# Tuning a minibinder against a fungal NAD(P)-binding protein

The target, an NAD(P)-binding protein from Ceratobasidiaceae (possibly a single domain of it): MVGVAIVTGAARGIGREIALRLASDGNDVAVNDISSKQAELEQLVEEIKQLGRKSITITGDVSKETEVQAMVQKTVDELGSLDIMVANAGILPAPTPILEISEEDFDRTMGVNCKGVLYCYRAAATQMIKQGWGGRIIGASSMAGLHANPTFATYCASKFVVRAITQTAALEWGQYNITVNAYAPGFAR

The starting design, a 63-residue minibinder: GADFTVVRAEVKFDEEDRYYYAYFEFLVNGKELVIESWFPAGTDKSKITYNDPAIRAVIDGDN

This is the structural model for those sequences.
């Protein structure tokens, strides 16, 4: 059976490589990023098609739950199901001492890195429960979600929250044959 | 291609809160990658592995 995956933040970096590996493993893949990355997403879709899989682009802001819900619906409508959700989208704010962190930077970071992961998890699980055969959800933490670092308080906080949300979701959704994992890549990419 | 080494693969059952916790640590091209998983009590422990398709895609994509 062909699996269907969504990868958020897929235009470049680890998200791009995850999408290519999922395609190489025989999955059809919907690739998401913000609208300014449309050209990079189109290039990625062409690479996935050259691997013999179906793929679509979906631009959207993961910090907005209605856009995440629409992304899942379009994936199901065009690719047939949702079996793997990779909530990879994230931002890294500039290094900032705690005494100088602005509310705007904090809210933006938490909106993408925390709320965006929560929204992806929630929309994916809702769909997977409806489908009735389980699924796989994996979210992007960071080594900063395990160890704090000076000048990265906002980022570290956002990635610690991902770990907490992942644990809660995994325990709530195991009954539906849904696994929820977090991955924490090292610094210095 | 990514080089990938398993540094640690541990599964523990938490008796107080009654869940399995899995900690998988890798070196991928010389960089640390940690994957954490939680599973409710009653999960078949033998199925708690890093050979999951989503986990493997992340390992292979972290190059």
């Amino acid at each position: 059976m062909v699996g269907v995956a969504i990868v958020t933040g897929a235009a470049r970096g680890i998200g791009r490589e995850i999408a290519l590996r999922l395609a190489s493993d025989g999955n059809d893949v919907a690739v998401n990023d913000i609208s300014s990355k449309q050209a990079e997403l189109e290039q990625l879709v062409e690479e996935i098609k050259q691997l013999g899989r179906k793929s679509i682009t979906i631009t959207g802001d993961v910090s907005k739950e209605t856009e995440v819900q629409a992304m899942v619906q379009k994936t199901v409508d065009e690719l047939g199901s949702l079996d793997i959700m990779v909530a990879n989208a994230g931002i890294l704010p500039a290094p900032t001492p705690i005494l100088e962190i602005s509310e705007e930077d904090f809210d933006r970071t938490m909106g993408v890195n925390c709320k965006g992961v929560l929204y992806c998890y929630r929309a994916a699980a809702t769909q997977m429960i409806k489908q009735g055969w389980g699924g796989r959800i994996i979210g992007a933490s960071s080594m900063a979600g395990l160890h704090a670092n000076p000048t990265f308080a906002t980022y570290c906080a956002s990635k610690f929250v991902v770990r907490a949300i992942t644990q809660t979701a995994a325990l709530e959704w195991g009954q539906y044959n849904i696994t929820v994992n977090a991955y924490a890549p090292g610094f210095a990419r | 291609g990514a080089d990938f080494t398993v540094v640690r693969a541990e599964v523990k059952f938490d008796e107080e809160d009654r869940y399995y916790y899995a900690y998988f640590e890798f070196l991928v091209n010389g960089k640390e990658l940690v994957i954490e998983s939680w599973f409710p009590a009653g999960t078949d422990k033998s199925k708690i592995t890093y050979n999951d398709p989503a986990i493997r895609a992340v390992i292979d994509g972290d190059n």

In the starting model, the binder's third strand ran alongside the target, making backbone hydrogen bonds to target A182, A184 and G186. Its side chains reached a target helix bearing R163, Q167 and L171. The binder's own helix lay against target I18, R21 and L22.

All structures and effects described here were computed, with each design judged at its predicted interface; nothing was measured. Each candidate made two changes to the parent sequence, meaning the best design up to that point.

## Y19M + E36Y

Y19M + E36Y made the binder a worse predicted partner for the target. Binder Y19 had rested against target L171, and binder E36 had formed a salt bridge with target R163. The variant had no reliable placement on the target. A bulky ring at position 36 may have fitted poorly, though either change could have been responsible.

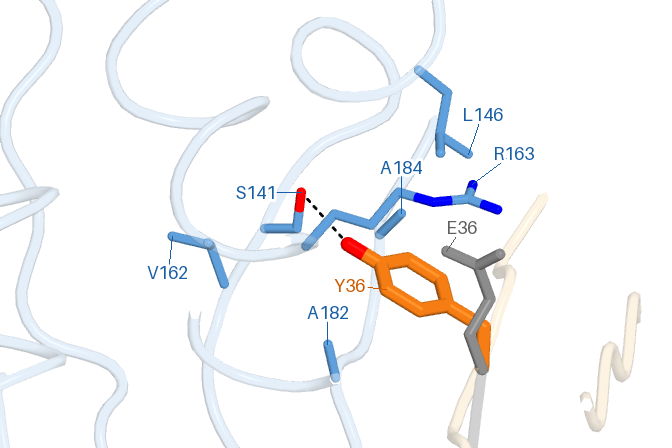
E36Y, with the old side chain gray, the new one orange and target residues, including L146, R163 and A182, blue. In every panel, a dashed line is a polar contact in that particular model; a bond that most other predictions lack is treated as absent in the text.

## E36D + N63D

Predicted binding by the E36D + N63D variant trailed far behind that of the parent sequence. Binder N63 had only grazed target E17, which cast suspicion on position 36. Aspartate keeps glutamate's charge but is one carbon shorter, perhaps too short to lie along target R163. The model was too uncertain to show new contacts.

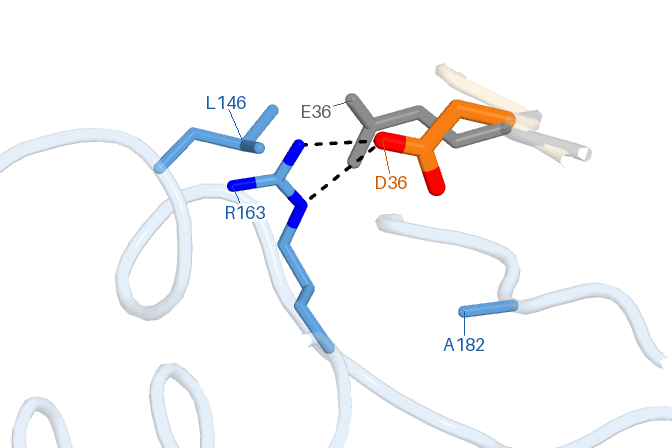
E36D beside target L146, R163 and A182.

## E36Q + D60T

With E36Q + D60T, the binder was expected to bind about as tightly as before. Binder Q36 kept the backbone hydrogen bond to target A182 but lost the salt bridge to R163, and binder T60 gave up the one to target R21. Elsewhere, binder K31, A54 and N63 gained contacts with target A188, I84 and I14, respectively, possibly compensating. Neither salt bridge appeared essential, but the parent sequence stayed as it was.

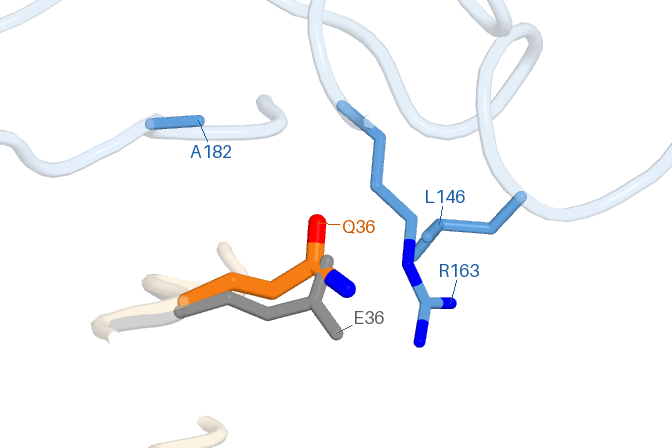
E36Q beside target L146, R163 and A182.

## W38N + V58S

Modelled affinity after W38N + V58S stood far below that of the parent sequence. Binder W38 had covered target R163, T166, Q167 and L171, while binder V58 had nestled among target I18, I138 and Y183. Making both small and polar probably sacrificed hydrophobic burial, and no dependable complex emerged.

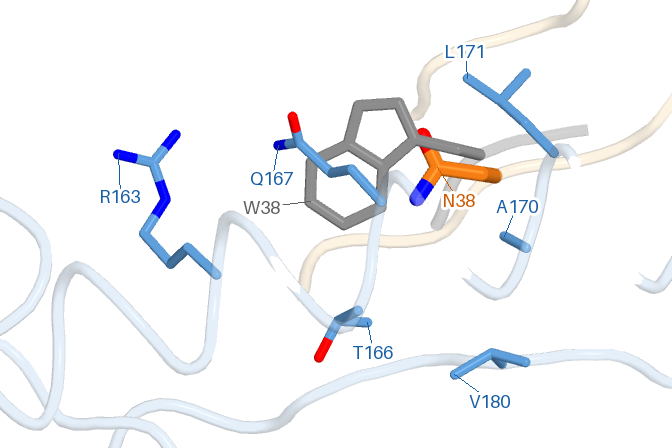
W38N near target R163, T166, Q167 and L171.

## Y19T + G61W

Y19T + G61W made predicted binding much worse. Threonine removed the ring that had met target L171. Tryptophan added bulk where binder G61 had skimmed target I14, E17 and I18. Crowding there was plausible, but the binder's position was too uncertain to tell.

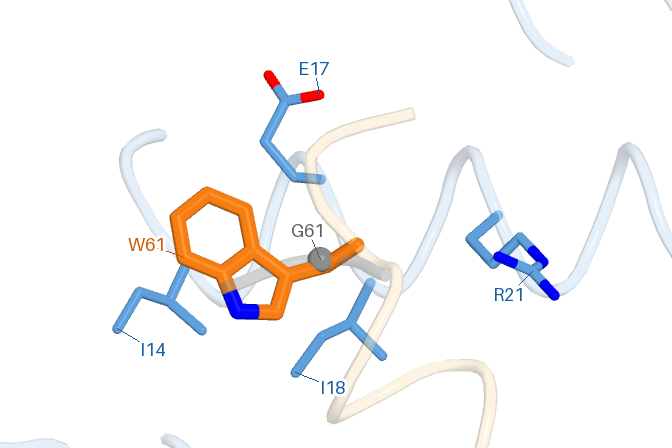
G61W facing target I14, E17, I18 and R21.

## F39L + I55E

Computed binding by the F39L + I55E variant fell far short of the parent sequence's. Binder F39 had leaned on target T179, and binder I55 on target N181. The variant found no convincing bound arrangement, perhaps because glutamate brought a charge close to the target's hydrophobic I138.

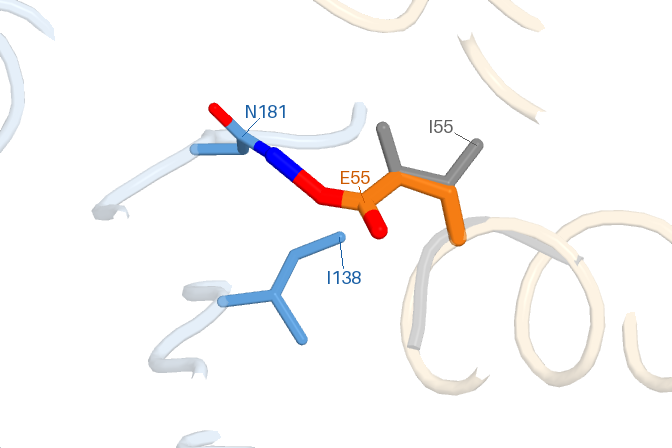
I55E near target I138 and N181.

## W38T + G61S

With W38T + G61S, the binder was expected to bind more tightly. Binder T38 still met target Q167 and L171, though no longer R163 or T166. Binder S61 settled against target E17 and I18, which glycine had hardly reached. Contacts from binder L33 to target P185 and binder F39 to target T179 faded.

Serine may have filled a small gap while threonine's methyl group preserved some hydrophobic contact, but their contributions could not be separated. This candidate became the parent sequence.

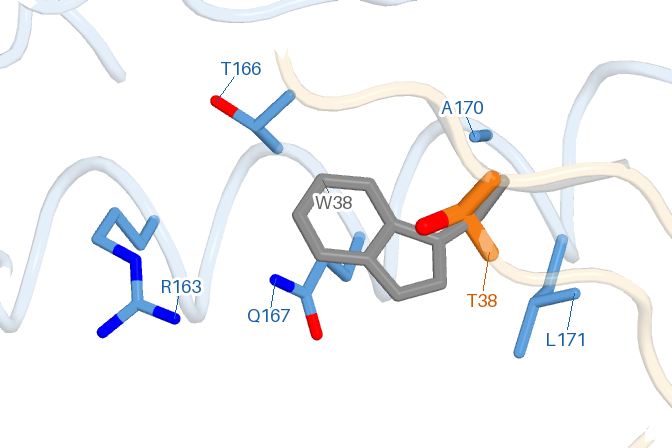
W38T near target R163, Q167, A170 and L171.

## P53H + V58M

Predicted affinity after P53H + V58M stood far below that of the new parent sequence. Binder P53 had only brushed target D25, although proline often favors the start of a helix. Methionine may have been too long for binder V58's niche among target I18, I138 and Y183. The variant could not be placed reliably.

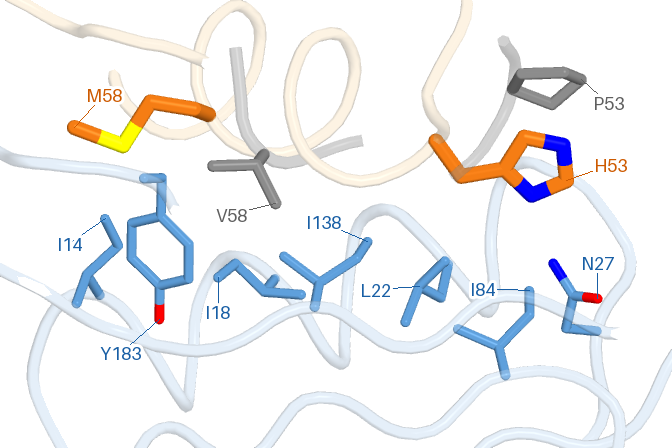
V58M and P53H laid onto the earlier design's pose, with target I18, L22, I138 and Y183 among the residues shown.

## E32R + A54R

E32R + A54R sharply weakened modelled binding. Binder E32 had shared a backbone hydrogen bond with target G186, and binder A54 had sat against target I84 and R136. No trustworthy complex resulted, but a long, positive side chain at position 54 could have both crowded and repelled target R136.

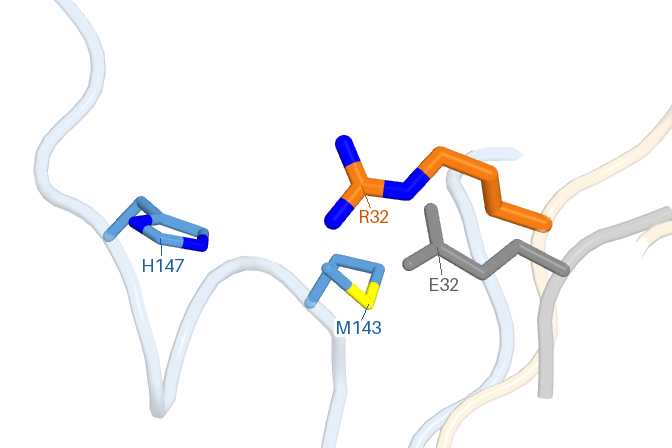
E32R beside target M143 and H147.

## K31S + E36V

Expected binding by the K31S + E36V variant lagged far behind the parent sequence's. Binder K31 had touched target A188, and binder E36 had reached target R163; their replacements' contacts were unresolved. Valine suits strands but is short and branched. Since only the glutamine variant had held level, position 36 seemed to prefer a polar side chain of glutamate's length.

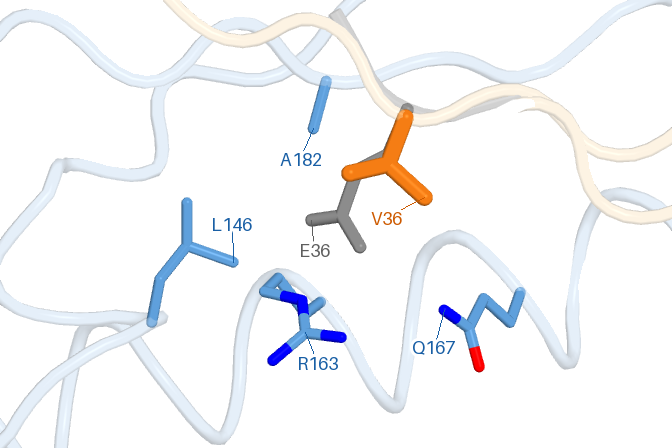
E36V near target L146, R163, Q167 and A182.

## Y21R + V58E

With Y21R + V58E, the binder was expected to bind far less tightly. Binder Y21 had lain at the fringe of target R163 and Q167, where arginine risked repulsion. Glutamate at position 58 would have had to shed water to sit among target I18, I138 and Y183, a costly step for a charge. The model offered no firm placement.

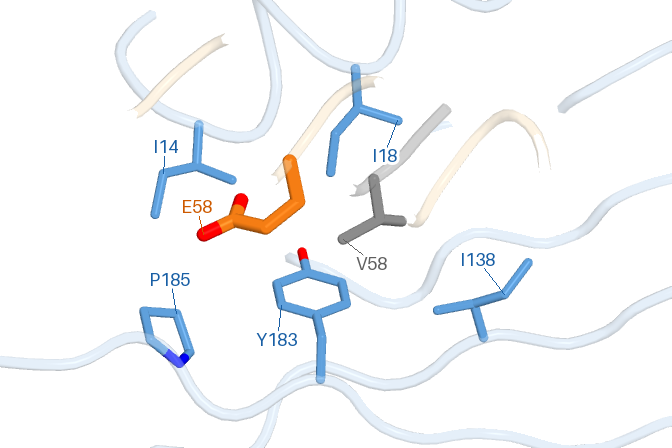
V58E among target I18, I138 and Y183.

## A54Y + V58Y

Computed affinity after A54Y + V58Y dropped far below that of the parent sequence. Both small binder residues had faced the target, A54 toward I84 and R136, and V58 toward I18, I138 and Y183. The rings may have kept the helix from seating, consistent with the lack of a well-defined complex.

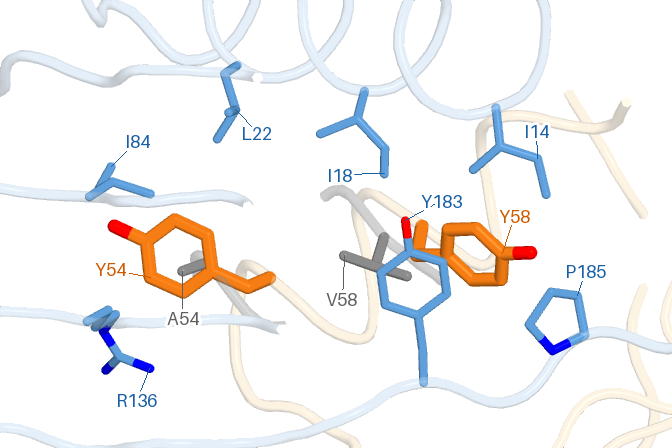
V58Y and A54Y near target I18, I84, R136 and Y183.

## I55S + V58Y

I55S + V58Y left the binder a far poorer predicted partner. Serine shortened the side chain that had met target N181, and tyrosine again replaced the compact valine. The binding geometry was uncertain even with binder A54 intact, strengthening the suspicion that position 58 had no room for a ring.

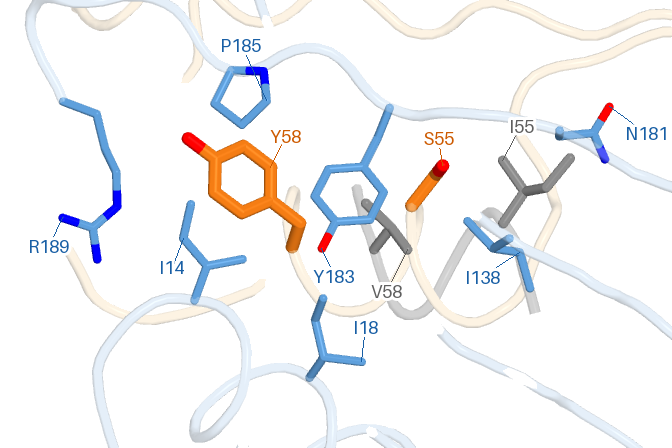
V58Y and I55S near target I18, I138, N181 and Y183.

## A9E + D17N

Predicted binding by the A9E + D17N variant surpassed that of the parent sequence. Neither binder position, 9 in the first strand or 17 in a loop, touched the target consistently before or after. Binder L33 regained its contact with target P185, but the contacts did not explain how these changes helped. Both were carried forward.

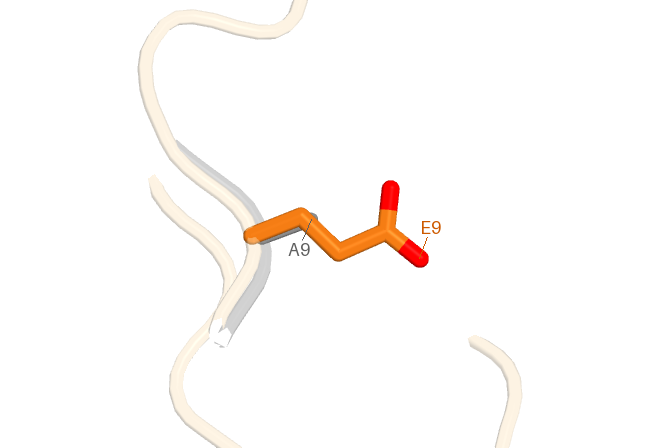
A9E, with no target residue close enough to be drawn.

## Y19I + V58M

With Y19I + V58M, the binder was expected to hold on much less tightly. Isoleucine removed the ring beside target L171, and methionine lengthened the side chain facing target I18, I138 and Y183. No credible placement followed. Both replacements were hydrophobic, suggesting that shape also mattered at one or both sites.

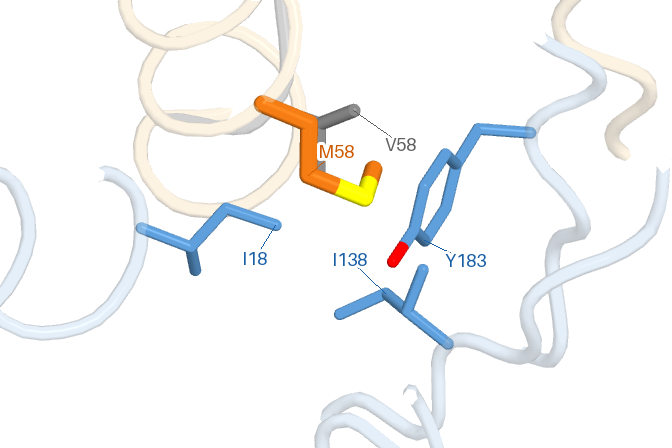
V58M among target I18, I138 and Y183.

## I35M + F39L

Modelled affinity after I35M + F39L stood below that of the parent sequence. Binder M35 preserved the contact with target Y183, while binder L39 grazed target L171 but no longer T179. Binder K47 and S61 even gained hydrogen bonds, to target N177 and the backbone of E17. The contacts offered little explanation, though isoleucine and phenylalanine may have supported the strand better.

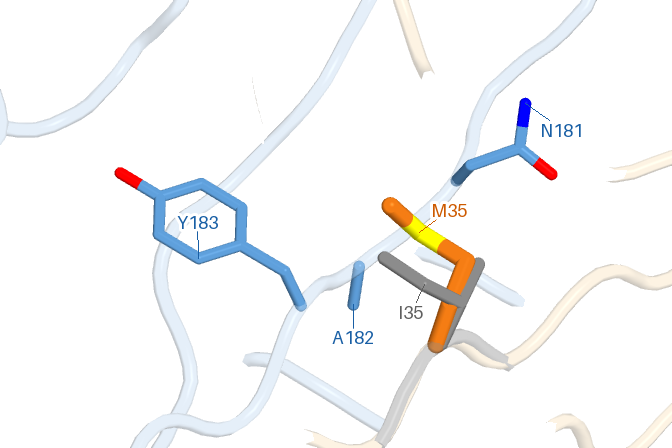
I35M beside target N181, A182 and Y183.

## E32Y + S61F

E32Y + S61F worsened predicted binding. Binder Y32 retained the backbone hydrogen bond to target G186 but lost glutamate's contact with target M143. Binder F61 spread beyond target E17 and I18 to I14 and R21, while binder D60 stopped resting against R21. Fresh contacts from binder T38 to target A170 and binder I55 to target I138 did not make up the difference. The ring at position 61 may have disturbed its neighbors' fit.

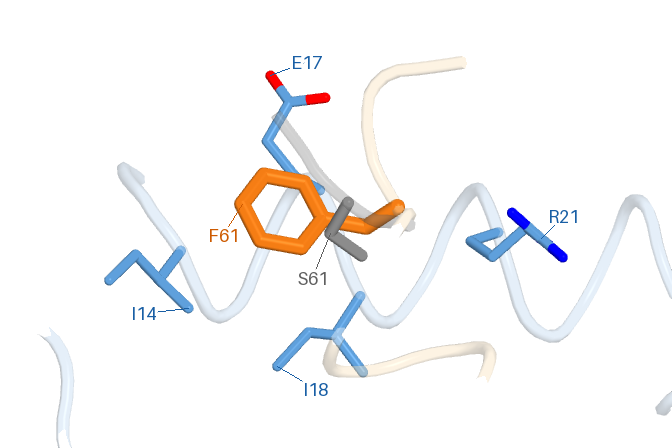
S61F facing target I14, E17, I18 and R21.

## E32V + D62Y

Computed binding by the E32V + D62Y variant exceeded that of the parent sequence. Binder V32 kept both the contact with target M143 and the backbone bond to G186. Where binder D62 had scarcely reached target E17, Y62 lay against target I14 and P185 and hydrogen-bonded to the backbone of G186. Binder T38 also reached target A170, and binder S61 bonded to the backbone of target E17.

Tyrosine's ring and hydroxyl seemed well matched to this mixed surface, and valine favors strands, so either change may have contributed. Both were kept.

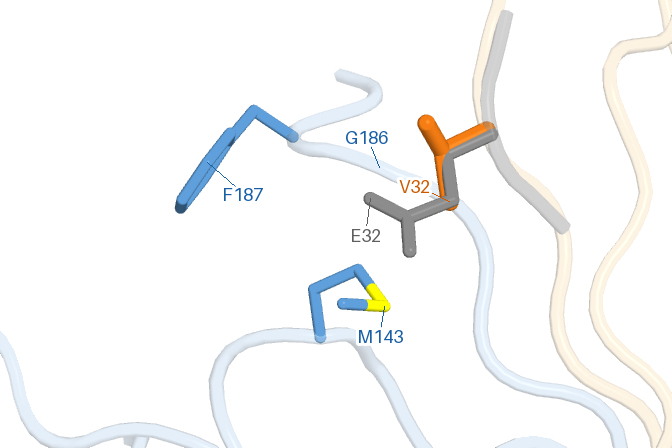
E32V beside target M143, G186 and F187.

## A9E + D17N + E32V + W38T + G61S + D62Y

The best design overall combined these six changes: GADFTVVREEVKFDEENRYYYAYFEFLVNGKVLVIESTFPAGTDKSKITYNDPAIRAVIDSYN

It was predicted to bind far better than the starting design, and its interface was modelled with confidence.

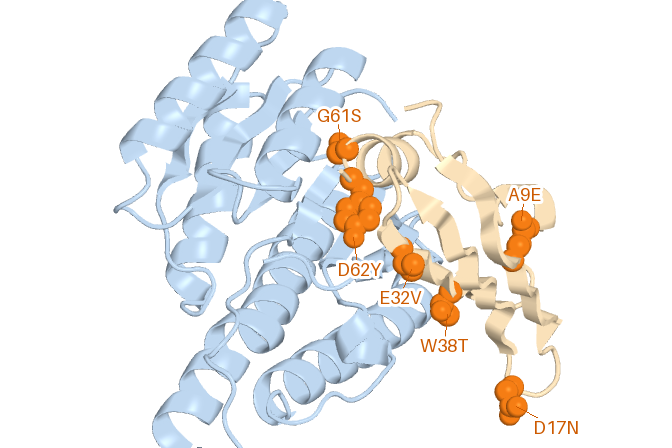
The whole final complex, with the target pale blue, the binder pale orange and side chains that differ from the start as orange spheres.

## What this target wanted from a binder

The predictions favored a binder strand whose backbone at positions 32, 34 and 36 paired with target G186, A184 and A182. Along it, they favored hydrophobic V32, L33, V34 and I35 against target M143, L146, Y183 and P185, and glutamate or glutamine at 36. Threonine sufficed at 38, near target L171, which binder Y19 also covered.

On the binder's helix, they favored compact side chains: A54, I55, S61 and especially V58, facing target I18, I138 and Y183. Just beyond it, binder Y62 offered both a ring and a hydrogen bond.

Because changes came in pairs, these preferences remained inferences. Still, the predictions argued against polar, charged or larger replacements for binder V58, bulk at 54 or 61, polar residues at 55, shorter or aromatic side chains at 36, and giving up Y19.